# Fitting a minibinder to a YokE-like PH domain

A phenylalanine sits in a loop of our target, a YokE-like PH domain-containing protein, offering an aromatic ring amid charged neighbours. Facing it is a 78-residue minibinder.

Target: MSYTLNEIKEQMEQVGIKDLFGTRREVKQLPDIINDDEVIVYGCSGLNDGNTVLCILTNKRILMLDKGLLYGIKSTEIPLDMVNGVSYSKGLMLGKISITNGATITKLENVNKNDAPIMANAIKEQAEQYKSLLKKDNQPDSPTHHDDLETDQLVNELRKLKPLVDEGIITEDEFQEKKKQLLGI

Starting binder: NEAEIEKMTIHELARRIYLARKALGLPLDVEDDDDDEDIEYGGYVDEDTPEEREIIKRELKILMRIYERKKKEAAAAQ

Backbone model:
Amino acid sequence: MSYTLNEIKEQMEQVGIKDLFGTRREVKQLPDIINDDEVIVYGCSGLNDGNTVLCILTNKRILMLDKGLLYGIKSTEIPLDMVNGVSYSKGLMLGKISITNGATITKLENVNKNDAPIMANAIKEQAEQYKSLLKKDNQPDSPTHHDDLETDQLVNELRKLKPLVDEGIITEDEFQEKKKQLLGI
Amino acid sequence: NEAEIEKMTIHELARRIYLARKALGLPLDVEDDDDDEDIEYGGYVDEDTPEEREIIKRELKILMRIYERKKKEAAAAQ
């Protein structure tokens, strides 16, 4: 089953996407593009080669959607296993993100200055997680490394929660309860 | 740089105005199809210094002046 538009919007709100300026048509296409075994991790809007694009990071790929210029042209995607590096720059109002995939550099410009580091770091983390998952699936020797994959996912979840405690958004008790849940203690 | 701002399309200007207003915590009433009630923009943590905010305010004034002029010229050409 495909996601509904409301489910897509709920995912985007839940992960904290704040900038969809000029991309309403692109958002409406996401149910047709996002697979039902795929989840949105973050997103932002910006310019790619002068065109407004919606940039969506999922657990599998980076999507850049631009339906306003080329009718019938599919979205551009960068599978996370093809991401060689990501960098960003942050000015007073504007950010830029550069994604290296093979010999190609893909640029997202005029990003909100606050989204540039968030999106770039999210891409780095998801690309590392995805490549780790592919290595475990393609191991020719032993399939016994499910524990390693779960450990990496748990560590990443705990890393995301710890700043919330430091900022006072959740209490230390709430963090410890979630930690026990994740670790099965 | 006003000369580089003058080269921008109306669409690029609208995005730059949006970004400047969001940085200043001002209303986001730039003409665009982003005023859909289904999508709510949240706030970012603002860490700009007062001096940086003044630079943003000055740029916003230039952006608005050129944006309004170009929109008026586009309307008159129709």

That ring is the target's Phe21. The binder's second helix lies against it and nearby Asp19, a long acidic binder loop reaches several basic target residues, and the third helix meets the target's Leu92 and Met93.

All structures and binding changes here are computed, and none has been checked by measurement. Each variant is made from, and compared with, the best design so far.

## 1. V45A

Is V45A harmful or helpful to the complex?

Prediction: Neither; roughly neutral. Val45, in the binder's long loop, only grazes the target's Asn114, and alanine does the same. Trimming it appears to cost little, and the starting design stays.

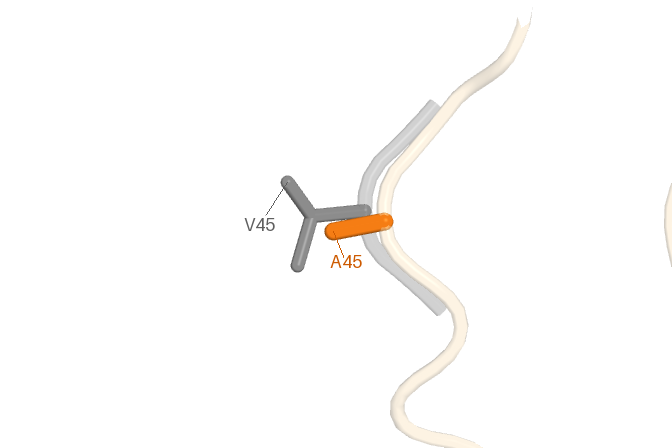
V45A, with the old side chain gray and the new one orange; target residues, blue in other close-ups, are too distant to be drawn. Each close-up shows one of several predicted models, with close polar atoms joined by dashes; a bond that most other predictions lack is treated as absent in the text.

## 2. T9P

Which direction does affinity move with T9P?

Prediction: Upward, and T9P is carried forward. Neither residue at this binder loop position holds a lasting target contact, but the second helix gains contacts with the target's Gly46, Leu47 and Gly50. Proline restricts the backbone, so it may help seat that helix.

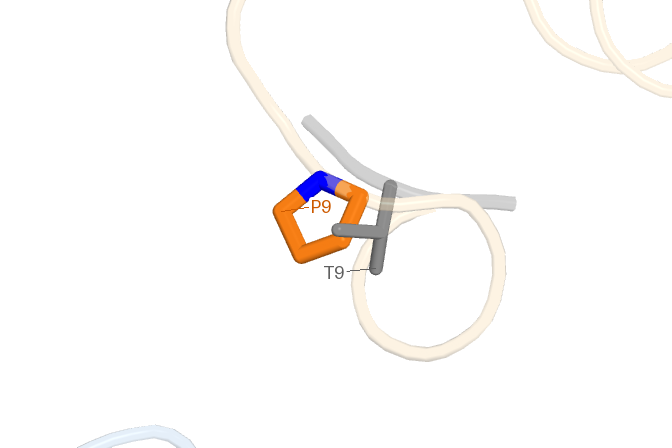
T9P, with no target residue near enough to be drawn.

## 3. R15K and V30A

Could R15K with V30A boost binding?

Prediction: No, it likely reduces binding sharply. The binder's helical Arg15 forms a salt bridge with the target's Asp19 and hydrogen bonds with its Ser45 and Asn110, while binder Val30 just brushes target Phe21. The variant cannot be placed reliably. Lysine may be unable to reproduce arginine's spread of bonds, though the edits are not separated.

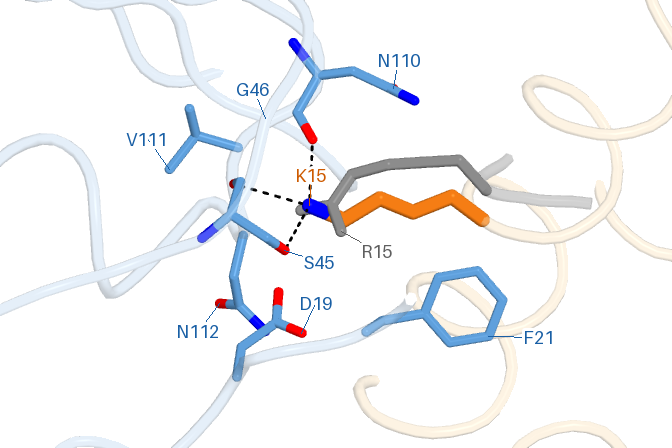
R15K among target residues including Asp19, Ser45 and Asn110.

## 4. Y18R and E37R

Is binding impaired by Y18R with E37R?

Prediction: Yes, severely. Tyr18, on the binder's second helix, lies against target Phe21 and hydrogen-bonds to target Asp19; binder loop residue Glu37 pairs with target Lys9. No dependable model of the new complex emerges, but losing a ring and reversing a charge could both contribute.

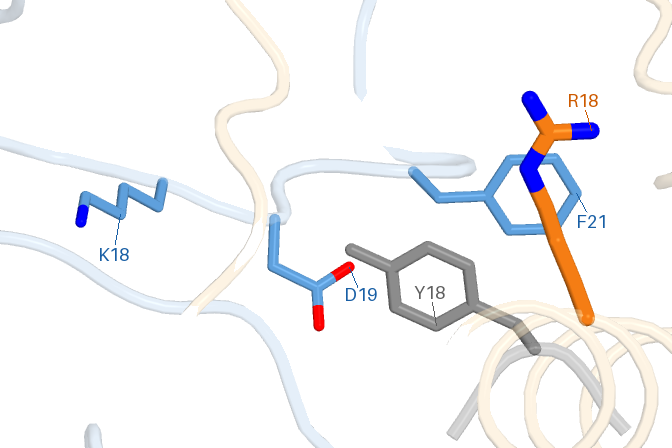
Y18R beside the target's Lys18, Asp19 and Phe21.

## 5. D35E and I56G

Is the variant with D35E and I56G worse at binding than the best design so far?

Prediction: Yes, far worse. Binder Asp35 only skims target Gly22, whereas Ile56, on the binder's third helix, rests against the target's Leu92 and Met93. The new arrangement is uncertain. Glycine removes a hydrophobic side chain and tends to loosen helices, making it the likelier cause.

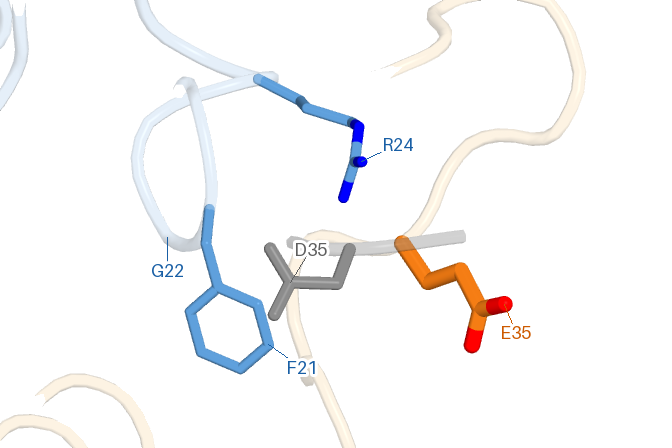
D35E near the target's Phe21, Gly22 and Arg24.

## 6. Y44Q

Is Y44Q harmful or helpful to the complex?

Prediction: Harmful. Binder loop residue Tyr44 nestles among the target's Lys18, Asn112, Asn114 and Asp115, hydrogen-bonding to the last. Glutamine keeps only a glancing contact with Asn114. New contacts from binder Asp46 apparently cannot replace a broad ring with a polar tip.

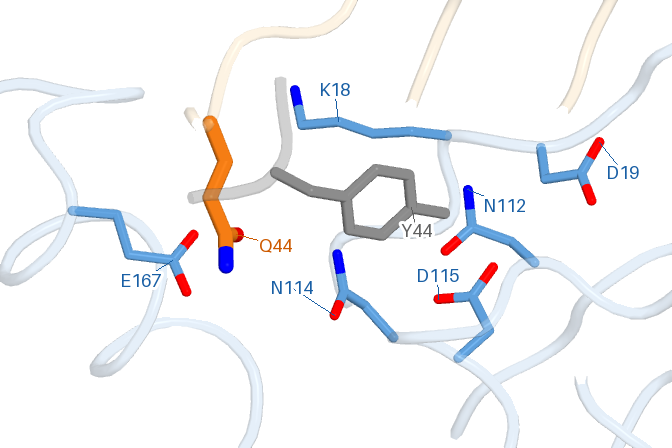
Y44Q among target residues including Lys18, Asn112, Asn114 and Asp115.

## 7. L19F and E37R

Which direction does affinity move with L19F and E37R?

Prediction: Downward. On the binder's second helix, Leu19 touches the target's Asn110 and Asn112; phenylalanine keeps Asn112 and meets the target's Asp19 and Leu94. Binder Arg15 loses its salt bridge to Asp19, perhaps through crowding, and binder position 37 loses its bridge to target Lys9. Either edit could be responsible.

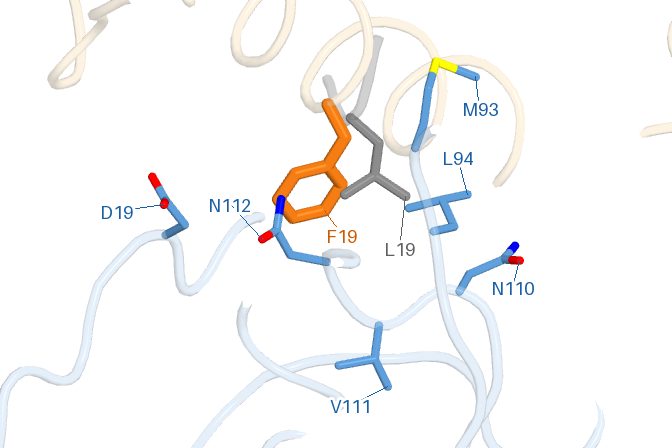
L19F among target residues including Asp19, Leu94, Asn110 and Asn112.

## 8. Y18F and Y44F

Could Y18F with Y44F boost binding?

Prediction: No, it likely reduces binding. Without their hydroxyls, the binder's rings lose hydrogen bonds to the target's Asp19 and Asp115. Binder Phe18 keeps its packing, but Phe44 retains only target Asn114. At least one hydroxyl seems useful, possibly for holding its ring in place.

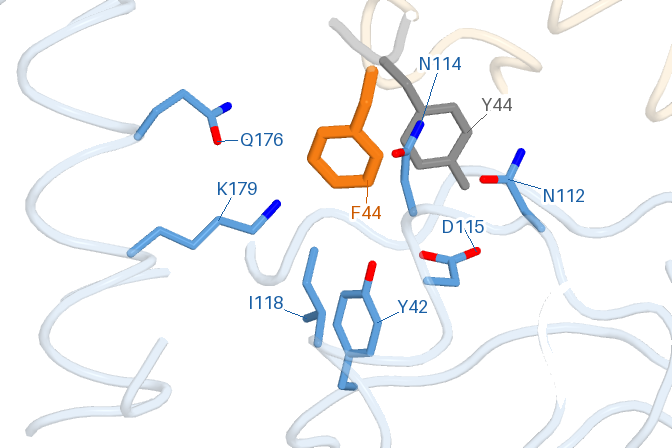
Y44F near target residues including Asn112, Asn114 and Asp115.

## 9. R15M and E59N

Is binding impaired by R15M with E59N?

Prediction: Yes, greatly. Binder Met15 still lies along the target's Ser45, Gly46 and Asn110, but makes none of arginine's polar bonds. Position 59, on the binder's third helix, touches target Met93 either way. This suggests that filling Arg15's space is not enough.

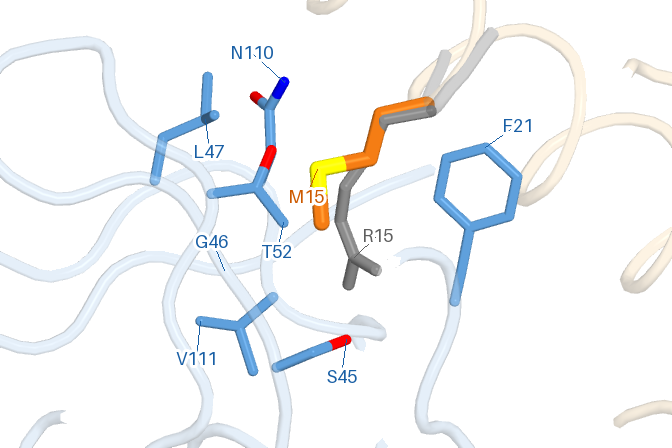
R15M among target residues including Phe21, Ser45, Gly46 and Asn110.

## 10. D36L and I39E

Is the variant with D36L and I39E worse at binding than the best design so far?

Prediction: No, it is about equivalent. In the binder's loop, Leu36 leans on target Arg24, which aspartate only grazes, while Glu39 gives up isoleucine's contact with target Leu20. The effects may cancel or both be small, and neither edit is kept.

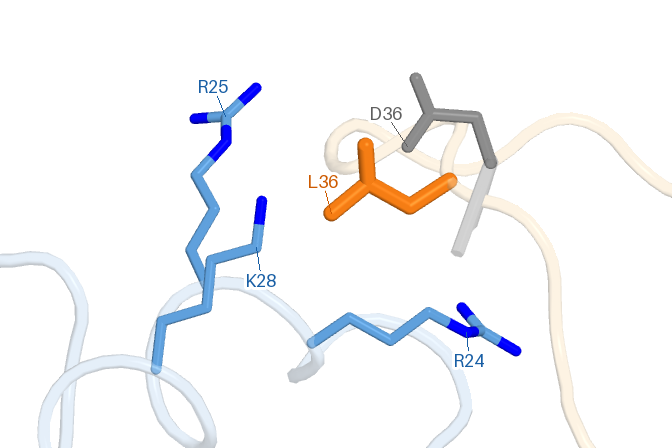
D36L beside the target's Arg24, Arg25 and Lys28.

## 11. E12V and E37P

Are E12V and E37P harmful or helpful to the complex?

Prediction: Helpful, and both are carried forward. Position 12, on the binder's second helix, touches target Leu47 before and after, and valine plausibly suits that oily neighbour better. Binder Pro37 gives up the salt bridge to target Lys9, yet binder Asp34 gains backbone hydrogen bonds with the target's Thr23 and Arg24. Helix packing, loop shape or both may explain the gain.

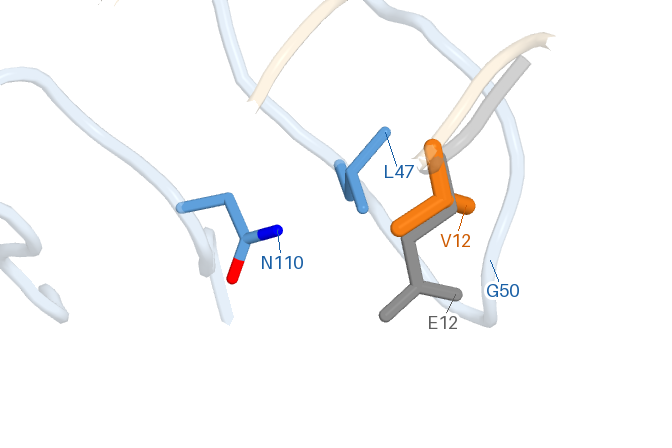
E12V beside the target's Leu47, Gly50 and Asn110.

## 12. R15L and D35E

Which direction does affinity move with R15L and D35E?

Prediction: Steeply downward. Binder Leu15 touches the target's Phe21 and Leu47 but cannot make arginine's bonds to its Asp19, Ser45 and Asn110. Binder position 35 remains peripheral, although neighbouring Asp34 loses its backbone bonds. Arginine's removal is again the leading suspect.

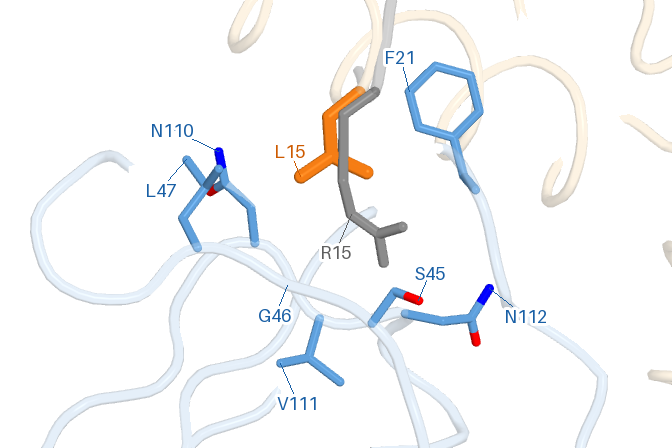
R15L among target residues including Phe21, Ser45, Leu47 and Asn110.

## 13. E40P and D48P

Could E40P with D48P boost binding?

Prediction: No, it likely reduces binding greatly. In the binder's loop, Pro40 brushes target Leu20 where glutamate has no regular partner. Pro48 loses aspartate's salt bridge to target Lys113 and offers nothing in return. The prolines may also distort the loop, since contacts shift elsewhere too.

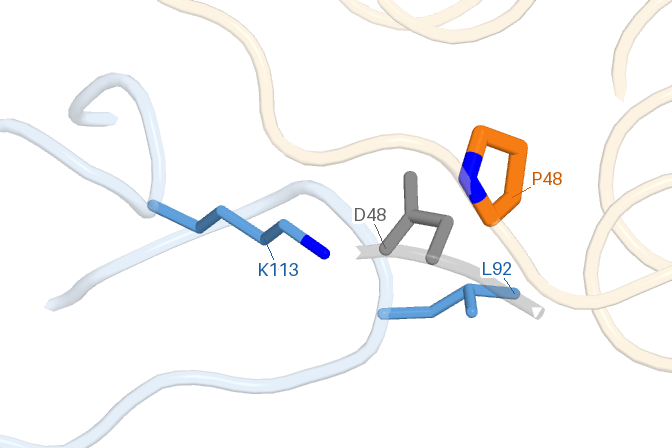
D48P near the target's Leu92 and Lys113.

## 14. V12I and E40P

Is binding impaired by V12I with E40P?

Prediction: No, it is preserved, though neither edit is kept. Binder Ile12 meets target Leu47 as valine does. Binder Pro40 gains contacts with the target's Ile17, Lys18 and Leu20, while binder Arg15 trades its salt bridge for a bond to target Phe21's backbone. Tolerance of E40P here points toward D48P as the previous variant's problem.

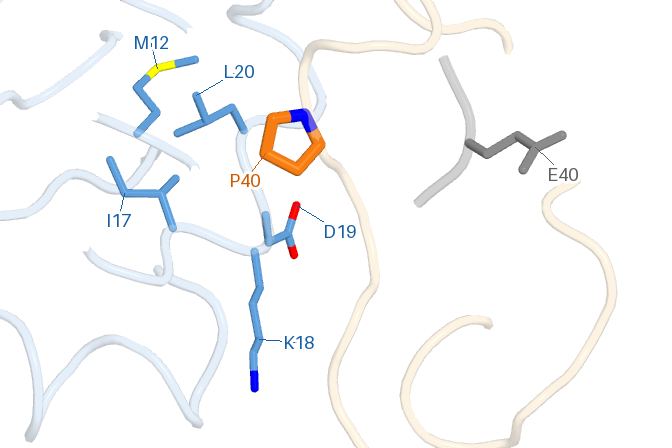
E40P near the target's Ile17, Lys18 and Leu20, with the old binder overlaid on the new pose.

## 15. D34W and G42W

Is the variant with D34W and G42W worse at binding than the best design so far?

Prediction: Yes, it is worse. Binder loop residue Asp34 hydrogen-bonds along the target's backbone from Thr23 to Arg25 and forms salt bridges with its Arg25 and Lys67. Tryptophan touches only target Leu20, probably being too bulky for that polar niche. Binder position 42 hardly reaches target Lys18 in either form.

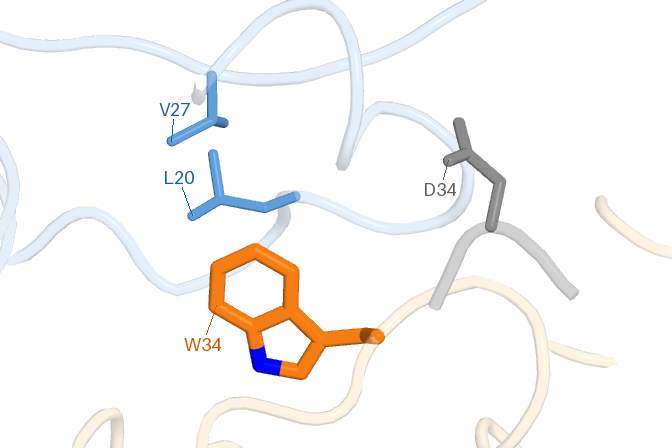
D34W near the target's Leu20 and Val27, with the old binder overlaid on the new pose.

## 16. K22S and D48Y

Are K22S and D48Y harmful or helpful to the complex?

Prediction: Helpful, and both are carried forward. Binder Tyr48 replaces the salt bridge to target Lys113 with packing and hydrogen bonds to both that lysine and target Leu92. On the binder's second helix, Ser22 drops lysine's bond to target Lys18's backbone and just grazes target Asn112. Tyrosine's longer reach looks the likelier benefit, but it is not tested alone.

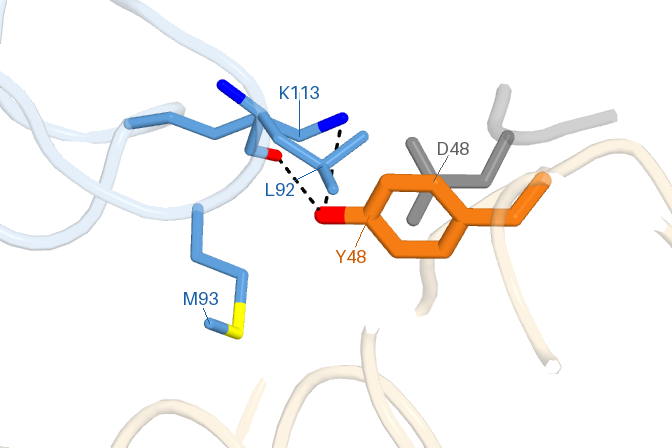
D48Y beside the target's Leu92, Met93 and Lys113.

## 17. D34N

Which direction does affinity move with D34N?

Prediction: Nowhere; it stays about level, and binder Asp34 remains. Asparagine loses the salt bridge to target Lys67, but turns a like-charge encounter with target Glu26 into a hydrogen bond and still bonds to the target's backbone. Compact polarity seems to matter more here than charge.

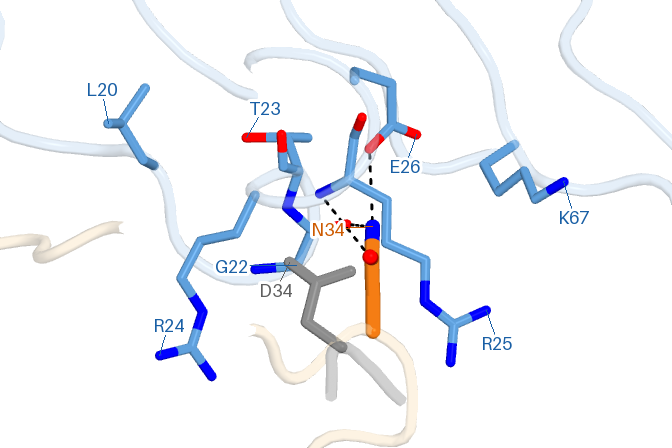
D34N among target residues including Gly22, Arg25, Glu26 and Lys67.

## 18. L19S and A23W

Could L19S with A23W boost binding?

Prediction: No, it likely reduces binding sharply. On the binder's second helix, serine largely gives up Leu19's packing against the target's Leu94 and Asn112. Binder Trp23 keeps alanine's contact with target Met93 and extends across the target's Asn112 to Asn114. That extra surface may fail to repay the lost leucine, or its bulk may itself shift the helix.

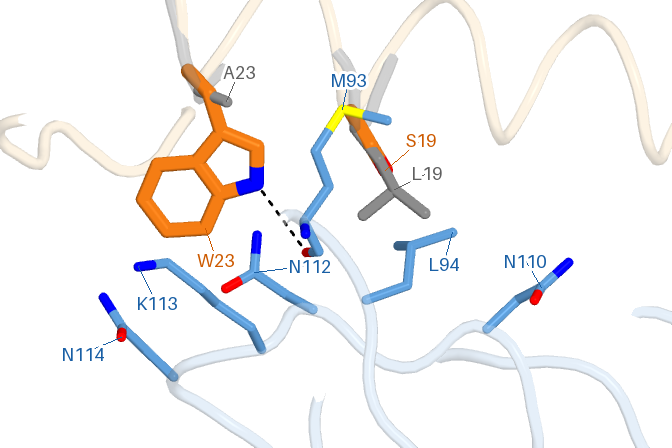
A23W and L19S near target residues including Met93, Leu94 and Asn112.

## What this target wants from a binder

The best design overall is variant 16, which carries T9P, E12V, K22S, E37P and D48Y. It is predicted to bind far better than the start, with a confidently modelled interface.

Final binder: NEAEIEKMPIHVLARRIYLARSALGLPLDVEDDDDDPDIEYGGYVDEYTPEEREIIKRELKILMRIYERKKKEAAAAQ

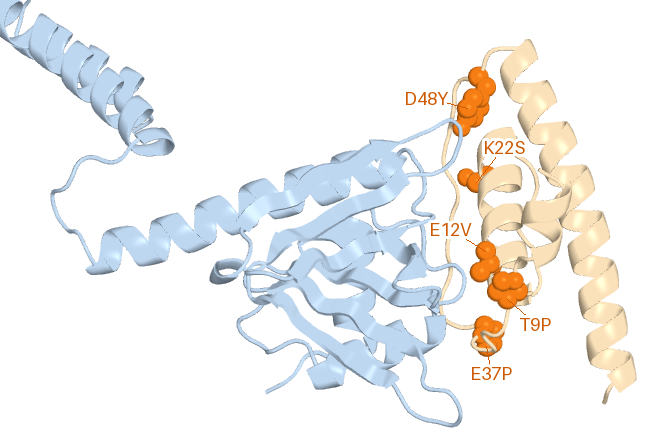
The final complex, with the target pale blue, the binder pale orange and side chains that differ from the start as orange spheres.

The predictions favor a binder helix anchored by Arg15, bonding to the target's Asp19, Ser45 and Asn110. Every variant replacing it fares far worse, although each carries a second edit. Around it, they favor binder Tyr18 against target Phe21, a medium-sized hydrophobe such as Leu19 against target Leu94, and valine or isoleucine at binder position 12 against target Leu47.

In the binder's long loop, they favor tyrosines at 44 and 48, which combine packing with hydrogen bonds, and a compact polar residue at 34. On the third helix, they favor keeping Ile56 against the target's Leu92 and Met93.

Proline depends on location: it appears in improved variants at binder positions 9 and 37, but in a far worse one at 48. The predictions also argue against stripping the hydroxyls from both Tyr18 and Tyr44, putting a bulky ring at 34, placing arginine at 37, or cutting back the binder's hydrophobic side chains at 19 and 56.